Biochemist: The target is a DUF4303 domain-containing protein from Planctomycetota, with this sequence: MFAEIKHLDNTELLTKLQNALRVAISSHFAELTRQFDDVCGYAVCAPATFEHVFPAYQLTSELEANAPGSVGLATYFPPEWQSFGTILFDDSVNSLVSEIANRCWGDDNLESNMIYDAMLDVLIDLKRDGLFGERAINRFVTMWDVGGDESMIIAASEKLNSPDVHTCVRSTFGRNA

The starting design is a 64-residue minibinder: SKLPIQSKKFVLFVFQLFQERAKDKKVPEKKREVVKKYADPVENSTSSKEATDLLQDTIDELRQ

Predicted starting complex, target first:
């Protein structure tokens, strides 16, 4: 039985979102790697207005076949990837995201950076748990702020990827000015 | 600040999410009207740059 989420303070709400995302991301990525042997990118995306949280992913075969624009953007910029959706995030994630959106745009002082930091902590934990298998196939993992700029991709990359991958990410976005 | 150019496919997906959220009565009417204002222009856009510019305008109004 779910507790009424409207009574949660912001910290409790973000903790529940983190727990729901751990389950959703773990389940989605496990199914992805059962289906495909060439997952080379994974990102958690959210608009700054927080209408939804959704995954995006890239396959090596898709990257090689479909690289519009620069090669760096095709690799490191989730909006250029071929696959994204909310199909694996269920009603419990959606109800939490809905309440967060109400607070971000209402009078409750919930700032978007707190939400993105909470979601980044989930990805750091899952990397630490070995979910992404980072050392075996050098997968790129990040976040994307739909309403922002590349700073979220870069900041998340530093925490989630090797120094060599992070250097490529900085190079890719540092030359778009 | 300007958004980097995002694919029209991605922008359309984001707008599908905006439109779904706008069905919720708890969303302020002003924000629901912003989503309605931009949905057809985004759908009818002819390039990723145009779609991204419309997304930027939408987000700027949503933040007001």
């Amino acid at each position: 039985m779910f507790a009424e989420i409207k009574h949660l303070d912001n910290t409790e709400l973000l903790t529940k979102l983190q727990n729901a995302l751990r389950v959703a991301i773990s389940s989605h990525f496990a199914e992805l790697t059962r289906q495909f042997d060439d997952v080379c990118g994974y990102a958690v995306c959210a608009p700054a207005t927080f209408e939804h949280v959704f995954p995006a992913y890239q396959l090596t075969s898709e990257l090689e076949a479909n690289a519009p624009g620069s090669v760096g953007l095709a690799t490191y910029f989730p909006p250029e990837w071929q696959s994204f959706g909310t199909i694996l995030f269920d009603d419990s994630v959606n109800s939490l995201v809905s309440e967060i959106a109400n607070r971000c745009w209402g009078d409750d002082n919930l700032e978007s950076n707190m939400i993105y930091d909470a979601m980044l902590d989930v990805l750091i934990d899952l990397k630490r748990d070995g979910l992404f298998g980072e050392r075996a196939i050098n997968r790129f993992v990040t976040m994307w702020d739909v309403g922002g700029d590349e700073s979220m991709i870069i900041a998340a990359s530093e925490k989630l990827n090797s120094p060599d991958v992070h250097t490529c990410v900085r190079s890719t976005f540092g030359r778009n000015a | 600040s300007k958004l980097p150019i995002q694919s029209k496919k991605f922008v359309l997906f984001v707008f599908q999410l905006f439109q779904e959220r706008a069905k919720d009565k708890k969303v302020p009417e002003k924000k629901r009207e912003v989503v309605k204002k931009y949905a057809d222009p985004v759908e009818n856009s002819t390039s990723s740059k145009e779609a991204t510019d419309l997304l930027q305008d939408t987000i700027d109004e949503l933040r007001q």

What is its site like?

Structural biologist: The target presents a largely aromatic patch of Phe54, Phe77, Pro79, Phe84, Trp144 and Val146, built from strands and loops. All structures and binding outcomes here are computed predictions, not measurements.

Biochemist: The first mutant changes the binder's phenylalanine 13 to glutamine. What happens?

Structural biologist: It is predicted to bind far worse. Phe13, in helix 1, rests against the target's Phe54, Phe84 and Gly85, whereas the mutant has no reliable placement. A polar amide probably cannot replace that aromatic packing.

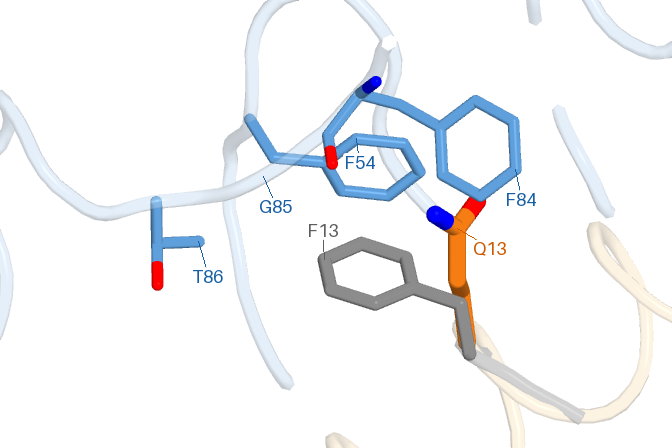
Phenylalanine 13 to glutamine is overlaid on the parent pose near target Phe54 and Phe84, with the old side chain gray, the new orange and target residues blue. The close-ups each come from a single predicted structure, whose polar contacts are dashed; the text counts only contacts that most of the models share.

Biochemist: What about lysine 31 to alanine with leucine 55 to phenylalanine?

Structural biologist: That pair is expected to reduce affinity. Position 31, in helix 2, still touches target Trp105, and Phe55, in helix 3, presses on target Val146, which leucine only grazes. However, binder Lys9 loses its hydrogen bond to the backbone of target Gln82. Either edit could be responsible.

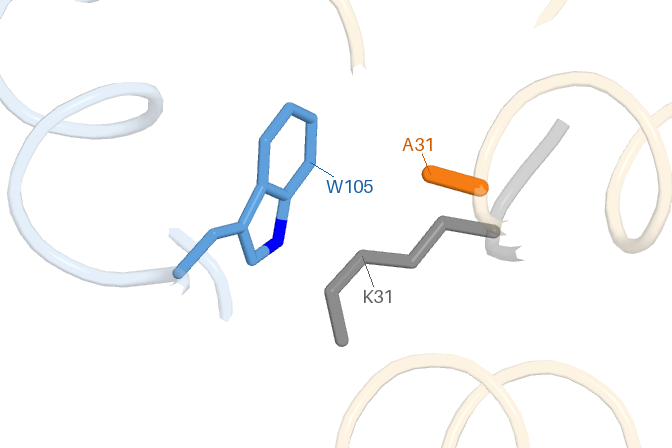
Lysine 31 to alanine is shown beside target Trp105.

Biochemist: And phenylalanine 13 to asparagine with arginine 63 to asparagine?

Structural biologist: Predicted binding is much worse, with no dependable pose. Besides the ring at 13, this removes a helix 3 arginine that lies against target Trp105 and hydrogen-bonds to the backbone of target Gly147. Asparagine may be too short for either role.

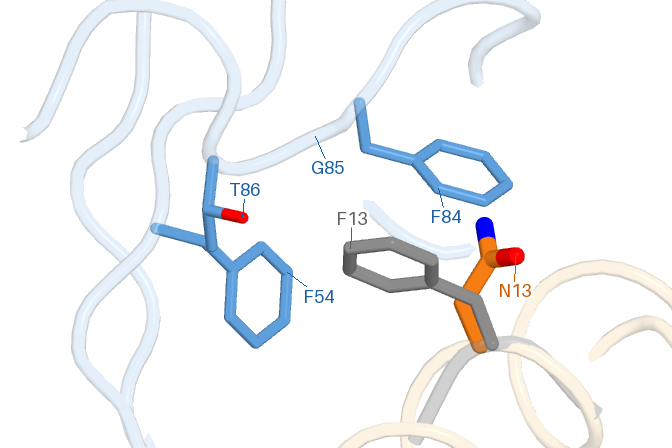
Phenylalanine 13 to asparagine is overlaid on the parent pose near target Phe54 and Phe84.

Biochemist: How does phenylalanine 13 to glutamate fare with phenylalanine 18 to tyrosine?

Structural biologist: A large drop in affinity is expected. In the parent sequence, Phe18 of helix 1 meets target Pro47 and Glu51; the mutant's contacts are uncertain. Burying a charge at 13 among the target's rings could be costly, though this mutant cannot separate the edits.

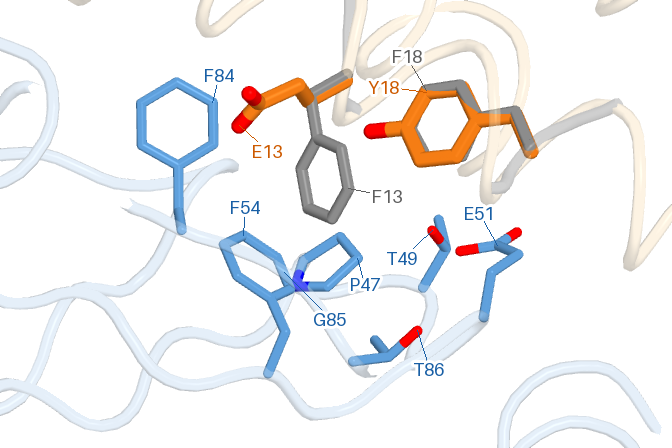
Phenylalanine 13 to glutamate and phenylalanine 18 to tyrosine are overlaid on the parent pose near target Pro47, Glu51, Phe54 and Phe84.

Biochemist: What of serine 7 to leucine plus leucine 17 to asparagine?

Structural biologist: This mutant is predicted to bind far worse and cannot be placed with confidence. Ser7, in the loop before helix 1, hydrogen-bonds to the backbone of target Pro79, while Leu17, in that helix, sits against target His52 and Phe54. Losing the hydroxyl, the nonpolar packing or both could explain it.

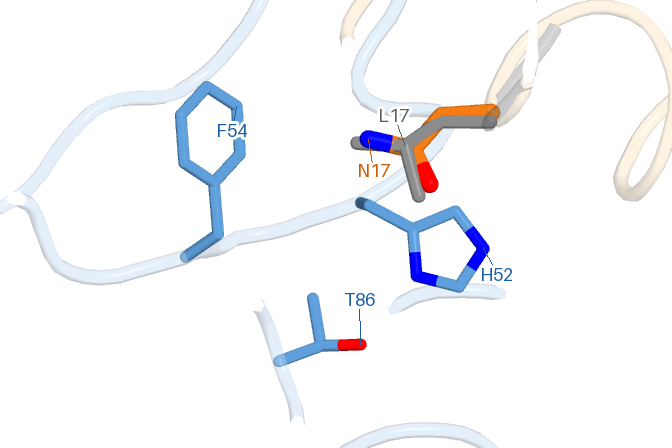
Leucine 17 to asparagine is overlaid on the parent pose near target His52 and Phe54.

Biochemist: How about phenylalanine 13 to methionine with arginine 63 to aspartate?

Structural biologist: These edits are expected to reduce affinity greatly, and the pose becomes uncertain. Methionine is nonpolar but offers target Phe54 and Phe84 no ring, and aspartate presumably cannot supply arginine's hydrogen bond to target Gly147. Their separate costs are unknown.

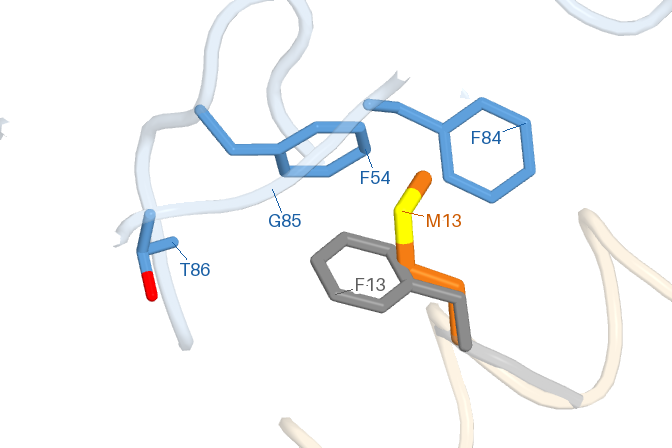
Phenylalanine 13 to methionine is overlaid on the parent pose near target Phe54 and Phe84.

Biochemist: And glutamine 6 to tryptophan with aspartate 24 to serine?

Structural biologist: Much worse binding is predicted, with no clear pose. Both are loop positions. Gln6 fits against target Phe77, Pro79 and Trp144 and hydrogen-bonds to the last, while Asp24 has no consistent partner on the target. Crowding by tryptophan is plausible but unproven.

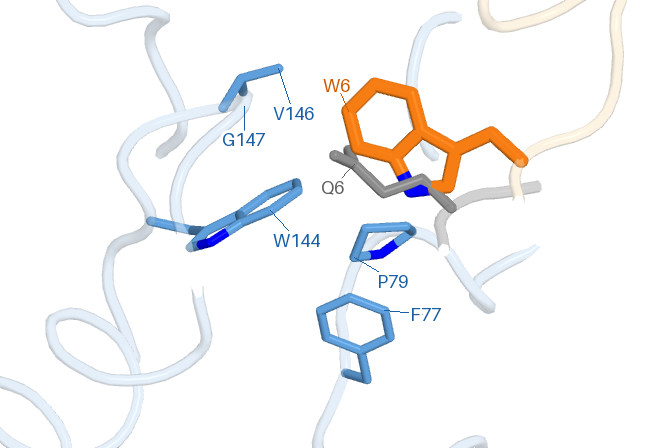
Glutamine 6 to tryptophan is shown among target Phe77, Pro79 and Trp144.

Biochemist: What comes of proline 4 to tyrosine with phenylalanine 13 to valine?

Structural biologist: Together they are expected to reduce affinity sharply, and the new contacts are unresolved. Pro4 lies on target Phe77 and Trp144 and may stiffen the binder's opening loop. Valine keeps position 13 nonpolar but probably lacks the ring's reach. Both edits may contribute.

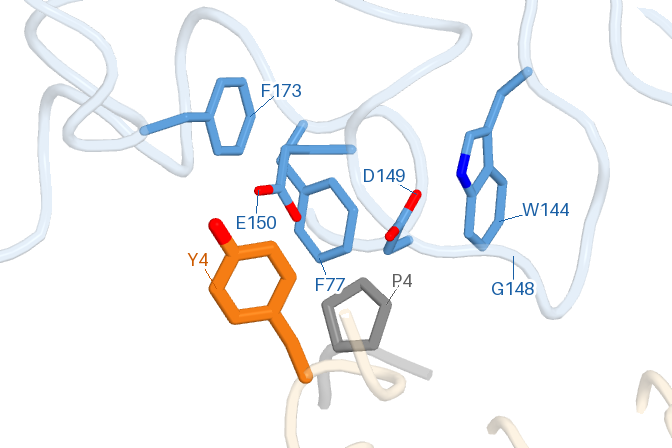
Proline 4 to tyrosine is shown near target Phe77, Trp144 and Asp149.

Biochemist: What does leucine 55 to asparagine do alone?

Structural biologist: The mutant is predicted to bind far worse, without a trustworthy placement. Leu55 only brushes target Val146, so its contacts do not explain so large an effect. Perhaps asparagine destabilizes helix 3 or the binder's core.

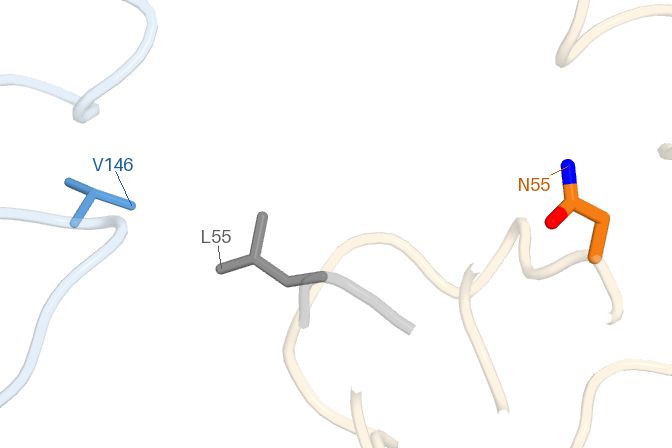
Leucine 55 to asparagine is overlaid on the parent pose beside target Val146.

Biochemist: And leucine 62 to arginine?

Structural biologist: Expected affinity falls steeply. Leu62, in helix 3, leans on target Thr49, while the mutant has no settled pose. A long, charged side chain may fit poorly there.

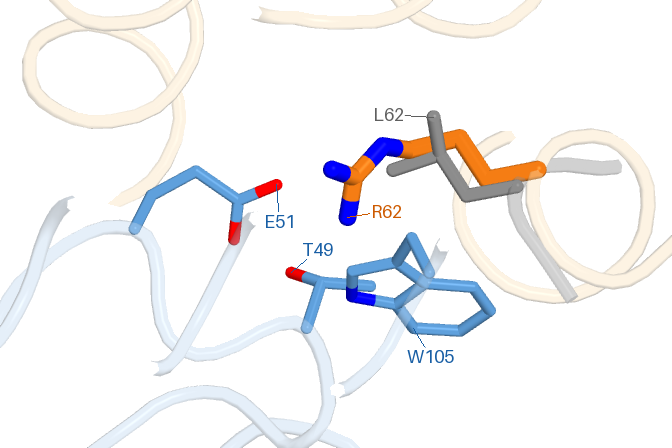
Leucine 62 to arginine is overlaid on the parent pose near target Thr49, Glu51 and Trp105.

Biochemist: What about phenylalanine 18 to tyrosine alone?

Structural biologist: It is predicted to bind better and becomes the parent sequence. The ring stays on target Pro47 and exchanges Glu51 for Phe50, while binder Ile59 shifts from target Gly147 to Ala48. The new aromatic pairing may account for the gain. This also points to Glu13 as the likely problem in the earlier pair.

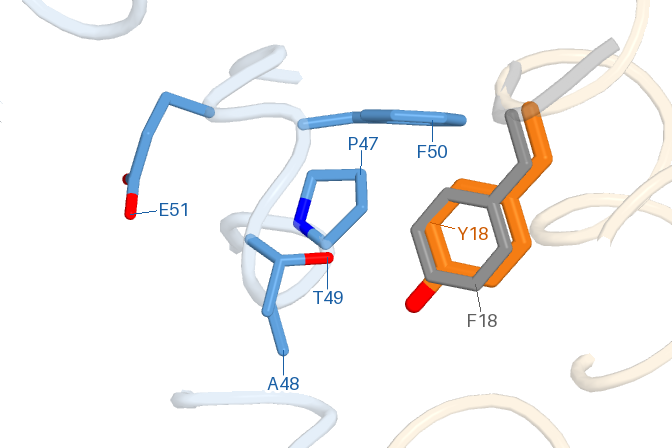
Phenylalanine 18 to tyrosine is shown near target Pro47, Phe50 and Glu51.

Biochemist: How does phenylalanine 13 to tyrosine fare with arginine 21 to aspartate?

Structural biologist: The pair is expected to enhance affinity, so both edits join the parent sequence. Tyr13 keeps a ring against target Phe54 and Phe84, though it leaves Gly85. In helix 1, Arg21 hydrogen-bonds to target Asn102 and the backbone of Ser98; Asp21 bonds to target His52 instead, and both touch Phe50. Binder Lys9 also gains a hydrogen bond to target Gln82. Preserved aromatic packing with new polar contacts may explain the result, but neither edit can take sole credit.

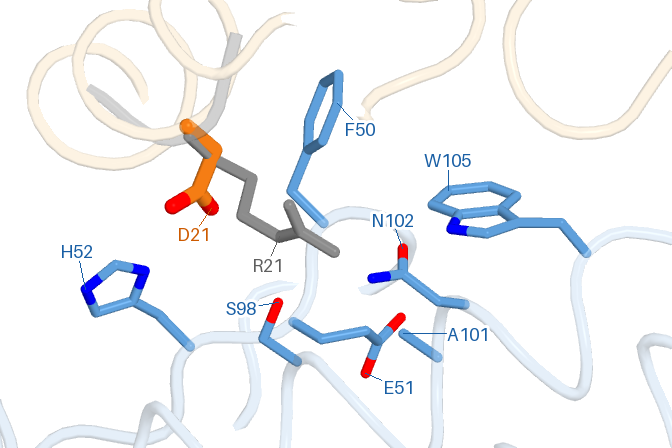
Arginine 21 to aspartate is shown among target Phe50, His52, Ser98 and Asn102.

Biochemist: What happens with arginine 63 to leucine?

Structural biologist: Compared with the new parent sequence, it is predicted to bind worse. Leu63 touches target Thr49 but gives up the hydrogen bond to the Gly147 backbone. Binder Pro28 and Lys31 also leave target Trp105, and Lys9 loses its new bond to target Gln82. The added packing apparently cannot offset those losses.

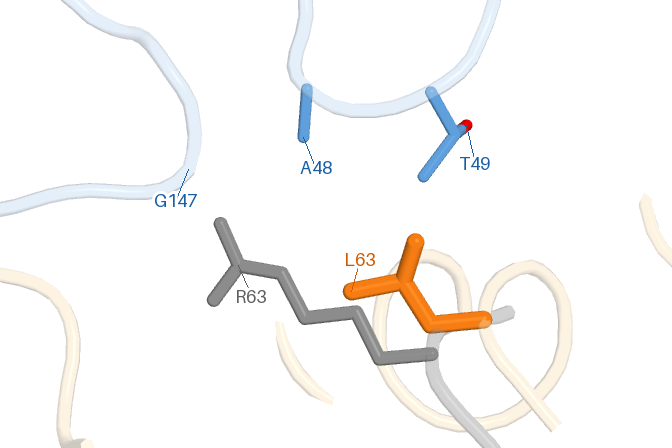
Arginine 63 to leucine is shown near target Ala48, Thr49 and Gly147.

Biochemist: And serine 7 to glutamate?

Structural biologist: That edit is expected to reduce affinity severely, leaving the pose in doubt. Serine's small hydroxyl bonds to the backbone of target Pro79. Glutamate probably cannot reproduce this and may be repelled by target Glu80 nearby.

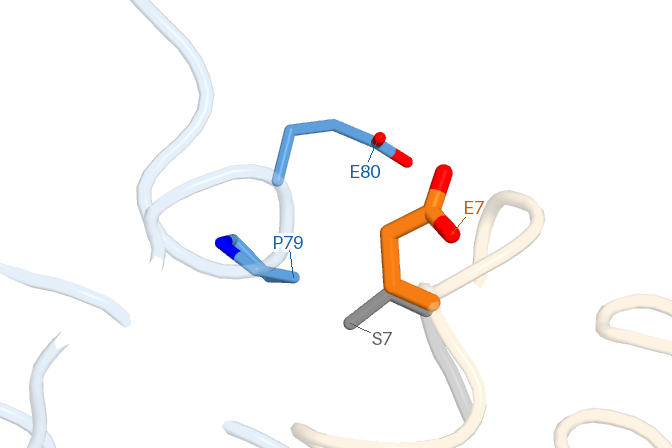
Serine 7 to glutamate is overlaid on the parent pose beside target Pro79 and Glu80.

Biochemist: What of glutamine 6 to methionine?

Structural biologist: Worse binding is predicted. Met6 keeps the packing against target Phe77, Pro79 and Trp144 and adds Val146, but lacks glutamine's hydrogen bonds to Trp144 and the Val146 backbone. Elsewhere, binder Leu17 reaches target Pro47 and binder Arg63 forms a salt bridge with target Asp145, while binder Pro4, Lys9 and Leu55 each lose a contact. The amide seems to matter even in these nonpolar surroundings.

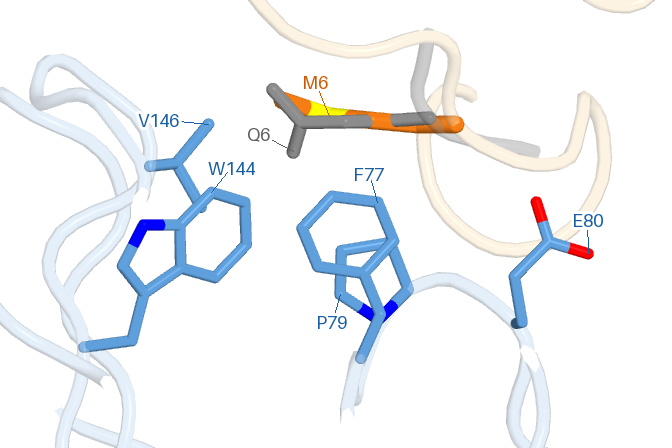
Glutamine 6 to methionine is shown among target Phe77, Pro79, Trp144 and Val146.

Biochemist: Which design comes out best overall?

Structural biologist: The one carrying Tyr13, Tyr18 and Asp21 is predicted to bind far better than the start. Its interface is confidently modelled and includes a hydrogen bond from Tyr18 to the backbone of target Pro47. Its sequence is: SKLPIQSKKFVLYVFQLYQEDAKDKKVPEKKREVVKKYADPVENSTSSKEATDLLQDTIDELRQ

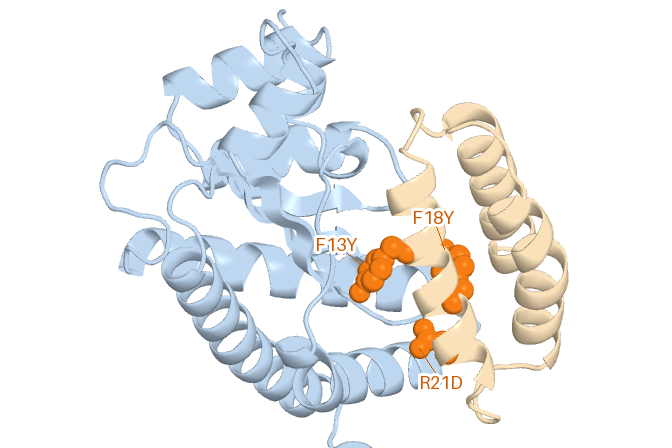
The final complex shows the target in pale blue and the binder in pale orange, with side chains that differ from the start as orange spheres.

Biochemist: So what does this target want from a binder?

Structural biologist: The predictions favor an aromatic, nonpolar face on helix 1. Binder Phe10, a ring at 13 and Leu17 gather around target Phe54, while Tyr18 reaches target Pro47 and Phe50. Phe10's role is inferred from contacts alone. Asp21, beside target His52, is favored together with Tyr13. Around that face, the predictions favor keeping the hydrogen bonds of binder Gln6, Ser7, Lys9 and Arg63, and the leucines at 55 and 62. They argue against removing the ring at 13, putting a larger side chain at 7, making those leucines polar or charged, and trading the hydrogen bonds at 6 or 63 for nonpolar packing.